The target is a KTSC domain-containing protein.

Target sequence: MERTPVSSSNISAIGYDADNQVLEVEFTNGSVYSYSGVPSGEYEGFMNADSKGKYLHANIKNRYSFIRL

Starting minibinder sequence: MSAAERILSRLRRLRDREIEPDEAVRRELERLLDELAAEARSERRRQEIELFRIFFKDEFGSPDFYEYARDFVRFLERN

The effect of each mutation was inferred from a computational assessment of the modelled interface, so structures and outcomes alike are predictions rather than measurements.

The first variant put serine in place of the binder's Gln47, on helix 3, and was predicted to bind more tightly. Glutamine had rested against the target's Tyr33, Phe66 and Arg68, while serine kept the aromatic neighbours and no longer reached Arg68. Nothing new formed, so the contacts did not explain the gain. Ser47 was carried forward in the running best.

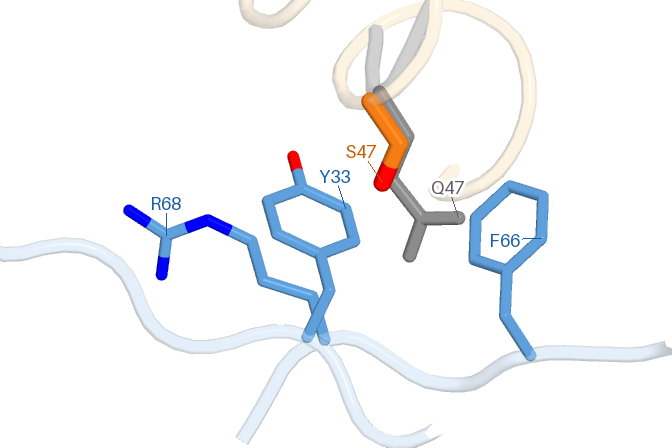
Serine in place of Gln47, with the old side chain in gray, the new one in orange, and the target's Tyr33, Phe66 and Arg68 in blue. Here and below, any dashes link polar atoms that lie close in one sampled model; the description keeps to bonds found in a majority of the models.

Threonine in place of Ser47, leucine in place of Ile54 and aspartate in place of Glu59, all on binder helix 3, were together predicted to be strongly deleterious. Thr47 and Leu54 kept their predecessors' partners, Leu54 added a backbone hydrogen bond to target Asn10, and position 59 stayed marginal. However, the binder's Phe55 came away from target Phe27 and Leu56, suggesting that the combination disturbed the neighbouring hydrophobic packing.

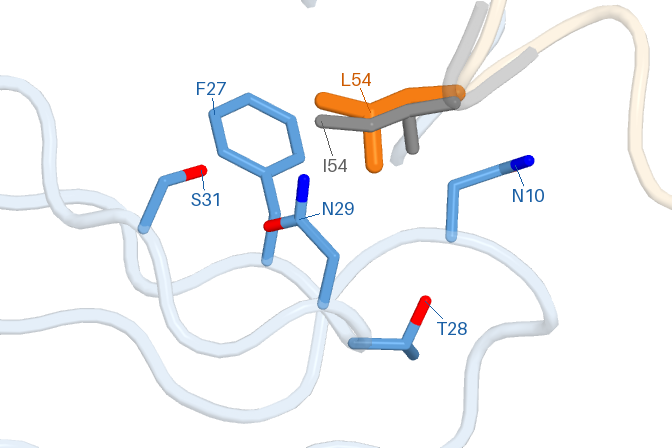
Leucine in place of Ile54, near the target's Asn10, Phe27 and Asn29.

With methionine in place of Glu50 and glutamate in place of Asp58, the binder was predicted to bind far more weakly. Glu50 had hydrogen-bonded to target Asn29 and Tyr33 and formed a salt bridge with target Arg68, whereas Asp58 only grazed the surface. Methionine cannot supply those polar interactions, a plausible cause, although the variant could not be placed reliably enough to check.

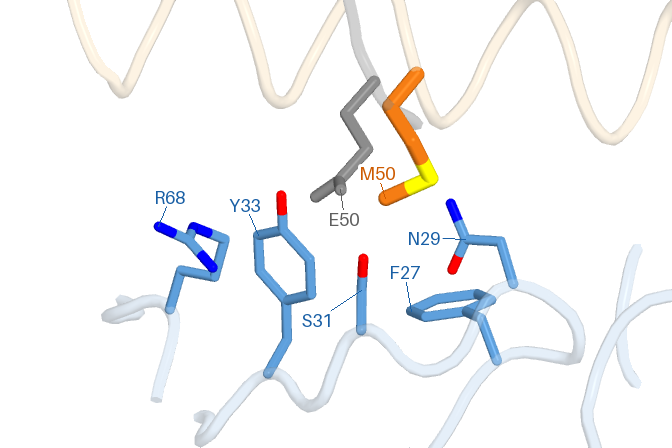
Methionine in place of Glu50, with the target's Asn29, Tyr33 and Arg68.

The next variant combined tryptophan in place of Leu51, threonine in place of Glu59 and histidine in place of Tyr68, and was predicted to bind much more weakly. Leu51 had sat against target Phe27 and Tyr33. Tyr68, on binder helix 4, had covered target Gly53, Lys54 and His57 and hydrogen-bonded to the backbone of that lysine. No trustworthy arrangement emerged, so crowding by tryptophan and poorer coverage by histidine remained guesses.

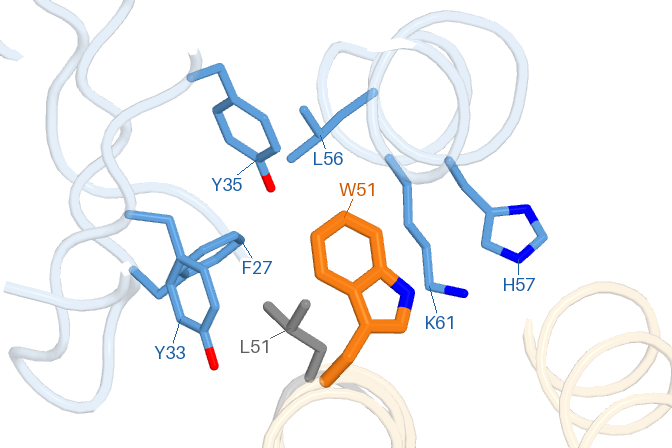
Tryptophan in place of Leu51, among the target's Phe27, Tyr33, Leu56 and Lys61.

On binder helix 4, phenylalanine in place of Glu67, arginine in place of Tyr68 and asparagine in place of Asp71 were predicted to be highly deleterious as a set. Glu67 had no stable partner, but Asp71 had made a salt bridge with target Lys61 and a hydrogen bond to target Asn62. Removing acids and adding arginine near the target's lysines may have been electrostatically unfavourable, though the new geometry was too uncertain to tell.

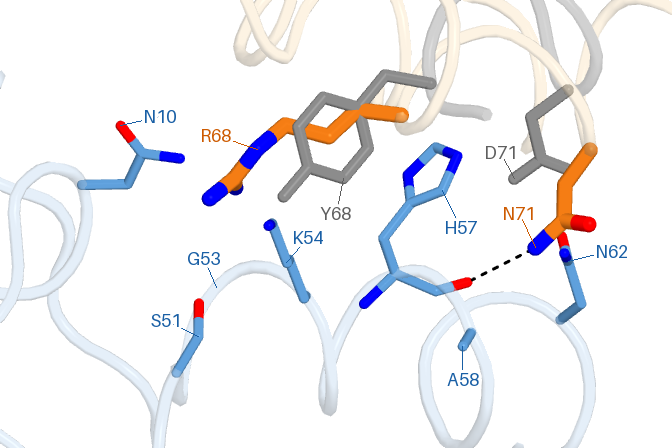
Arginine in place of Tyr68 and asparagine in place of Asp71, near the target's Lys54, His57 and Asn62.

Weaker binding was predicted for arginine in place of Glu30, tyrosine in place of Phe52 and glutamate in place of Asp71. Arg30, on binder helix 2, stayed out of the interface. Tyr52 and Glu71 both leaned on target His57, and position 71 gave up its links to target Lys61 and Asn62. Despite new contacts elsewhere, binder Glu48 lost its salt bridge to target Lys61 and binder Glu50 parted from target Tyr33, apparently a poor exchange.

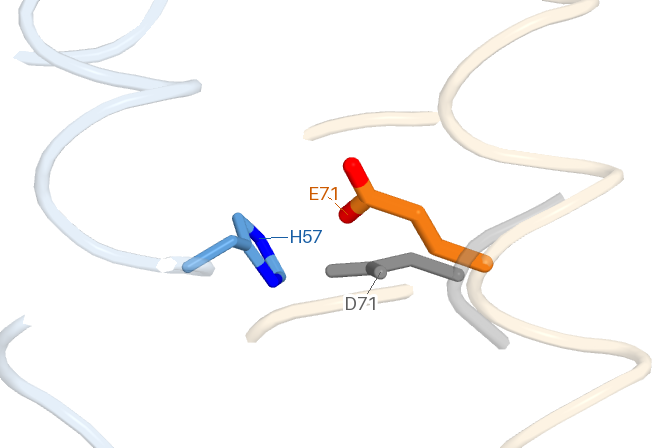
Glutamate in place of Asp71 beside target His57, with the old binder laid onto the new pose.

A variant carrying leucine in place of Phe55, alanine in place of Glu67 and arginine in place of Tyr68 was predicted to bind far more weakly. The binder's Phe55 had nestled among target Asn10, Phe27, Gly53, Leu56 and His57. Losing this ring together with that of Tyr68 probably removed much of the packing there, but there was no dependable model of the new complex.

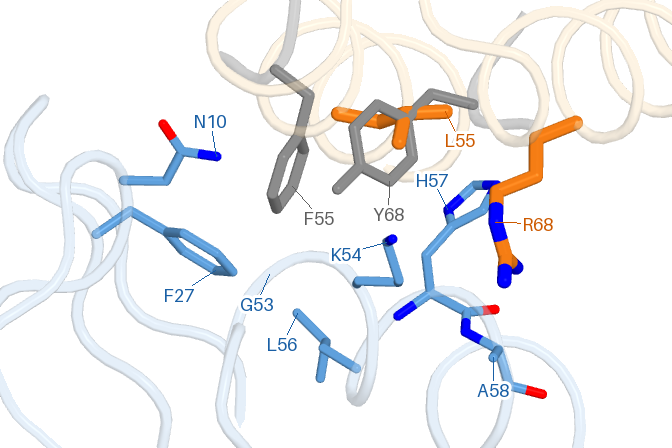
Leucine in place of Phe55 and arginine in place of Tyr68, with the target's Phe27, Gly53, Lys54 and His57.

Serine in place of Asp58, on binder helix 3, was predicted to be beneficial. Where aspartate had only brushed target Ser9 and Asn10, serine settled against the former and hydrogen-bonded to the latter. Asn10 also gained packing from binder Ile54 and a hydrogen bond from binder Glu59. A small, uncharged side chain may have let this whole stretch fit more closely, and Ser58 joined Ser47 in the running best.

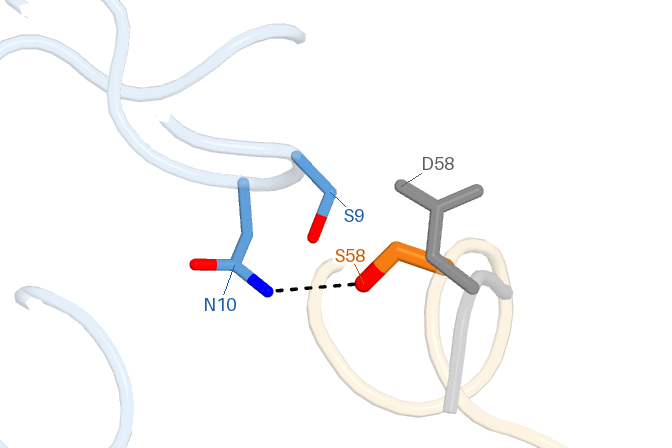
Serine in place of Asp58, next to the target's Ser9 and Asn10.

Aspartate in place of the binder's own Ser9, glutamine in place of Arg53 and aspartate in place of Ser58 gave a variant predicted to bind more weakly. Neither of the first two positions engaged the target. Asp58 retained serine's contacts this time, but binder Ile54 and Glu59 lost their hold on target Asn10, and binder Phe55 left target His57. That fitted the idea that position 58 acted through its neighbours.

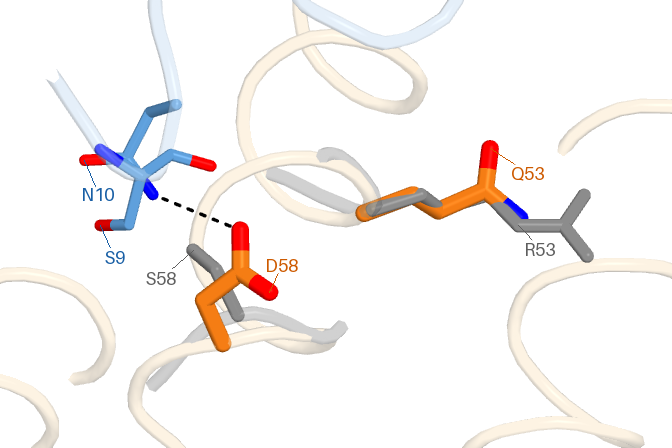
Aspartate in place of Ser58 and glutamine in place of Arg53, with the target's Ser9 and Asn10.

Alanine in place of Pro21 was predicted to be roughly neutral. This binder loop position had no lasting contact with the target in either form. Binder Glu50 lost its packing against target Arg68 at no evident cost, and the running best kept its proline.

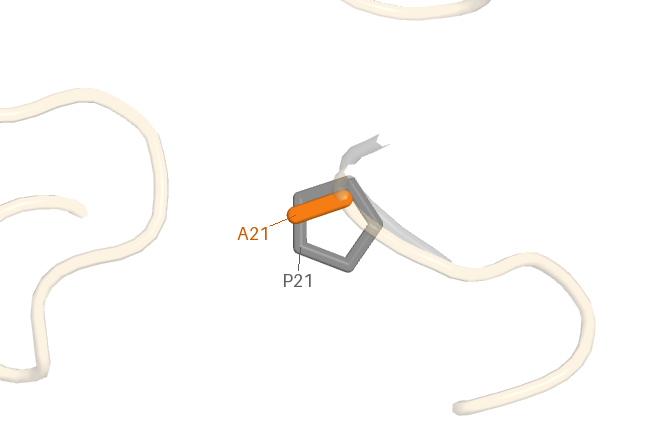
Alanine in place of Pro21, with no target residue close enough to be drawn.

Phenylalanine in place of Ile54, threonine in place of Phe55 and asparagine in place of Asp71 were jointly predicted to be very deleterious. Ile54 had fitted against target Asn10, Phe27 and Asn29. The mutations added bulk there, removed the adjacent ring and neutralized the charge that had paired with target Lys61. Any of these could have mattered, and the binder's position was too uncertain to separate them.

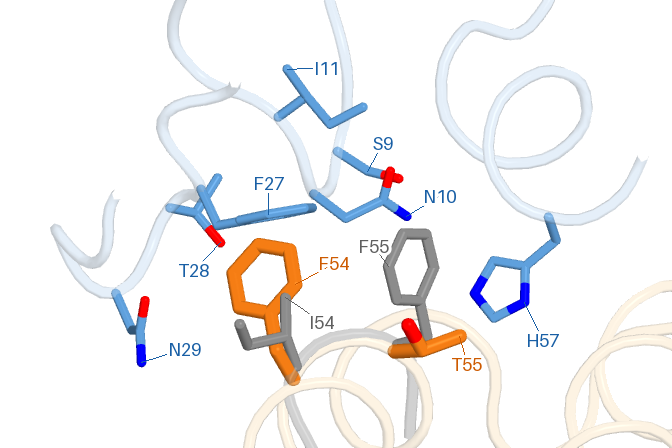
Phenylalanine in place of Ile54 and threonine in place of Phe55 near target Asn10, Phe27 and Asn29, with the variant laid onto the earlier design's pose.

With asparagine in place of Ser47, glutamine in place of Arg53 and aspartate in place of Glu59, the binder was predicted to bind more tightly. Asn47 touched target Tyr33 and Arg68 rather than Tyr33 and Phe66, Gln53 had no steady partner, and Asp59 lacked glutamate's hydrogen bonds to target Ser9 and Asn10. Other contacts disappeared too, including binder Asp71's hydrogen bond to target Asn62, leaving the gain unexplained. All three mutations entered the running best.

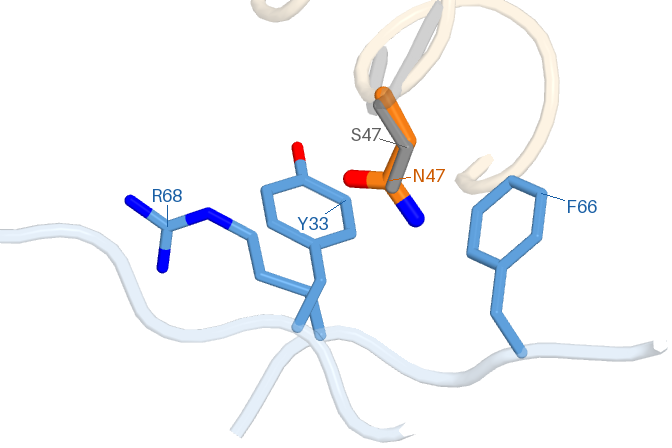
Asparagine in place of Ser47, with the target's Tyr33, Phe66 and Arg68.

Much weaker binding was predicted for glutamine in place of both Arg46 and Tyr68. Binder position 46 lay outside the interface before and after. Tyr68 had spanned target Lys54 and His57, whereas glutamine reached only His57. The missing ring was the likelier cause, though a contribution from position 46 could not be excluded.

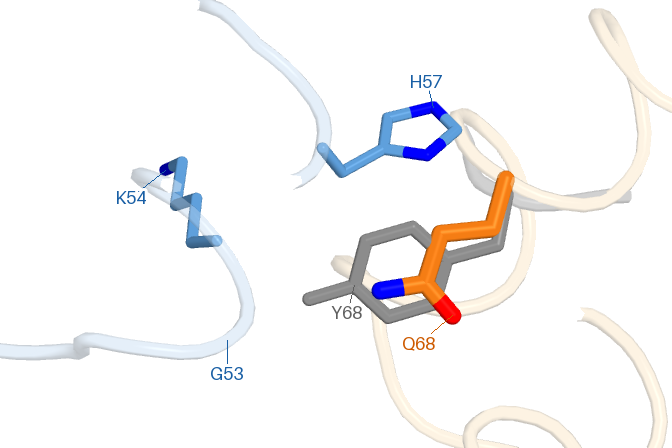
Glutamine in place of Tyr68, facing the target's Gly53, Lys54 and His57.

Leucine in place of Ile54, now tried alone, was predicted to be deleterious. It stayed against target Phe27 and Asn29 but lost Asn10. Some contacts formed elsewhere, yet binder Glu50 lost its hydrogen bonds to target Asn29 and Tyr33, and binder Asn47 slipped off that tyrosine. Since leucine and isoleucine are the same size, the position of the branch seemed to matter for seating the helix.

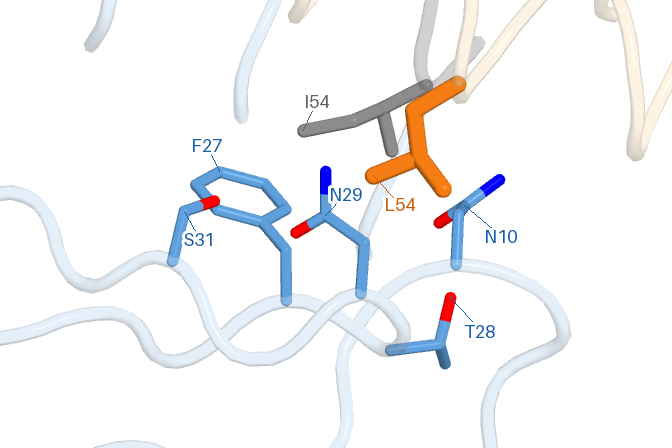
Leucine in place of Ile54, alongside the target's Asn10, Phe27 and Asn29.

Another variant had glutamine in place of Asn47, aspartate in place of Ser58 and glutamate in place of Asp71, and it was predicted to bind far more weakly. The contacts offered no clear reason: Gln47 hydrogen-bonded to target Tyr35 and the Lys61 backbone, Asp58 kept serine's partners, and Glu71 hydrogen-bonded to target His57. The variant did, however, restore two starting residues whose individual replacement had been predicted to help.

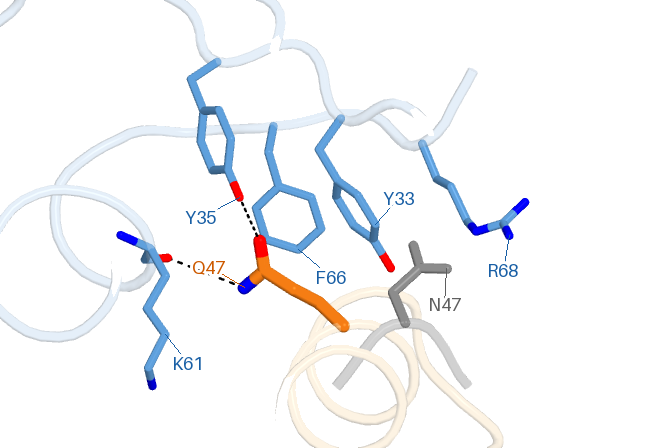
Glutamine in place of Asn47, among the target's Tyr33, Tyr35, Lys61 and Phe66.

On its own, asparagine in place of the binder's Tyr68 was predicted to weaken binding. It touched and hydrogen-bonded to target His57 but did not reach target Lys54, which also lost its salt bridge with binder Asp64. As with glutamine, an amide appeared to be a poor substitute for a broad ring lying across this surface.

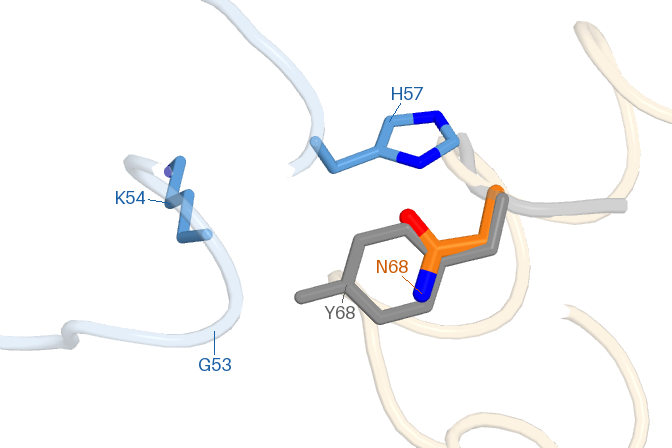
Asparagine in place of Tyr68, facing the target's Gly53, Lys54 and His57.

Tyrosine in place of Asn47 and phenylalanine in place of Leu51 were together predicted to be beneficial. Tyr47 lay among target Tyr33, Tyr35, Lys61 and Phe66, hydrogen-bonding to Tyr35 and the Lys61 backbone. Phe51 exchanged leucine's partners, target Phe27 and Tyr33, for Leu56, His57 and Lys61.

The rings probably filled this largely hydrophobic surface well enough to offset binder Phe55 leaving target Phe27 and binder Tyr68 leaving target Lys54. Neither mutation was tested alone, and both passed into the running best.

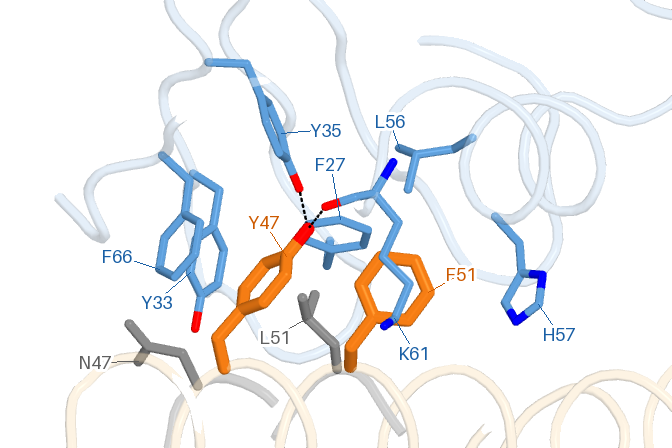
Tyrosine in place of Asn47 and phenylalanine in place of Leu51, with the target's Tyr33, Tyr35, Leu56, His57, Lys61 and Phe66.

A binder with glycine in place of Glu48 and asparagine in place of Asp71 was predicted to bind more weakly. Asn71 rested on target His57 as aspartate had, but glycine removed the salt bridge to target Lys61. That loss, perhaps with glycine's tendency to destabilize a helix, was a reasonable explanation, although the two mutations were not separated.

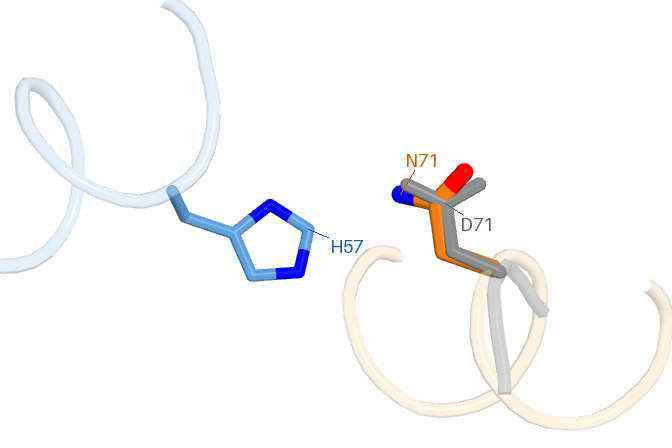
Asparagine in place of Asp71, beside the target's His57.

The best design overall carried Tyr47, Phe51, Gln53, Ser58 and Asp59. It had a confidently modelled interface and was predicted to bind far more tightly than the starting design.

Final sequence: MSAAERILSRLRRLRDREIEPDEAVRRELERLLDELAAEARSERRRYEIEFFQIFFKSDFGSPDFYEYARDFVRFLERN

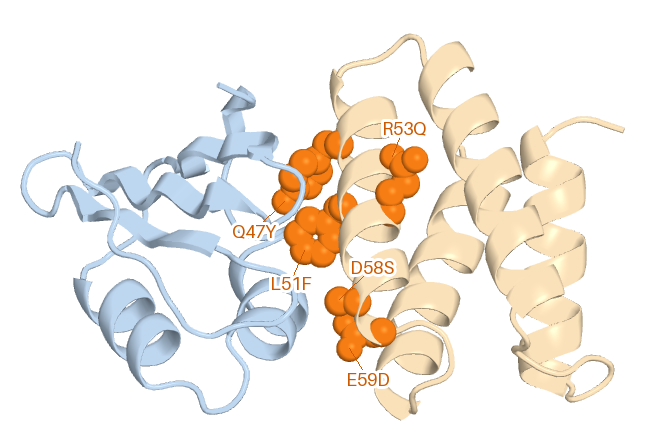
The whole final complex, with the target in pale blue, the binder in pale orange and the side chains that differ from the start as orange spheres.

For this target, the predictions favored an aromatic and hydrophobic centre on binder helices 3 and 4, bordered by polar contacts. They preferred Tyr47 and Phe51 as a pair, the first against target Tyr33, Tyr35 and Phe66 and the second against target Leu56, His57 and Lys61. They also favored keeping the binder's branched Ile54 on target Phe27 and Asn29, its Phe55 by target Asn10 and Gly53, and its Tyr68 over target His57.

Around that centre, they favored a small, neutral serine at binder position 58, beside target Ser9 and Asn10. Acidic side chains faced the target's basic ones: binder Glu48 with target Lys61, binder Glu50 with target Arg68, and binder Asp64 with target Lys54. The case for keeping binder Glu48, Glu50, Phe55 and Asp71 came from combined mutations, and Asp64 was never varied.

The predictions argued most directly against leucine at binder position 54, aspartate at 58 and asparagine at 68, and every variant that replaced Tyr68 or Asp71 fared worse. They also gave little reason to chase hydrogen bonds for their own sake, since several variants formed new ones and were still predicted to bind more weakly.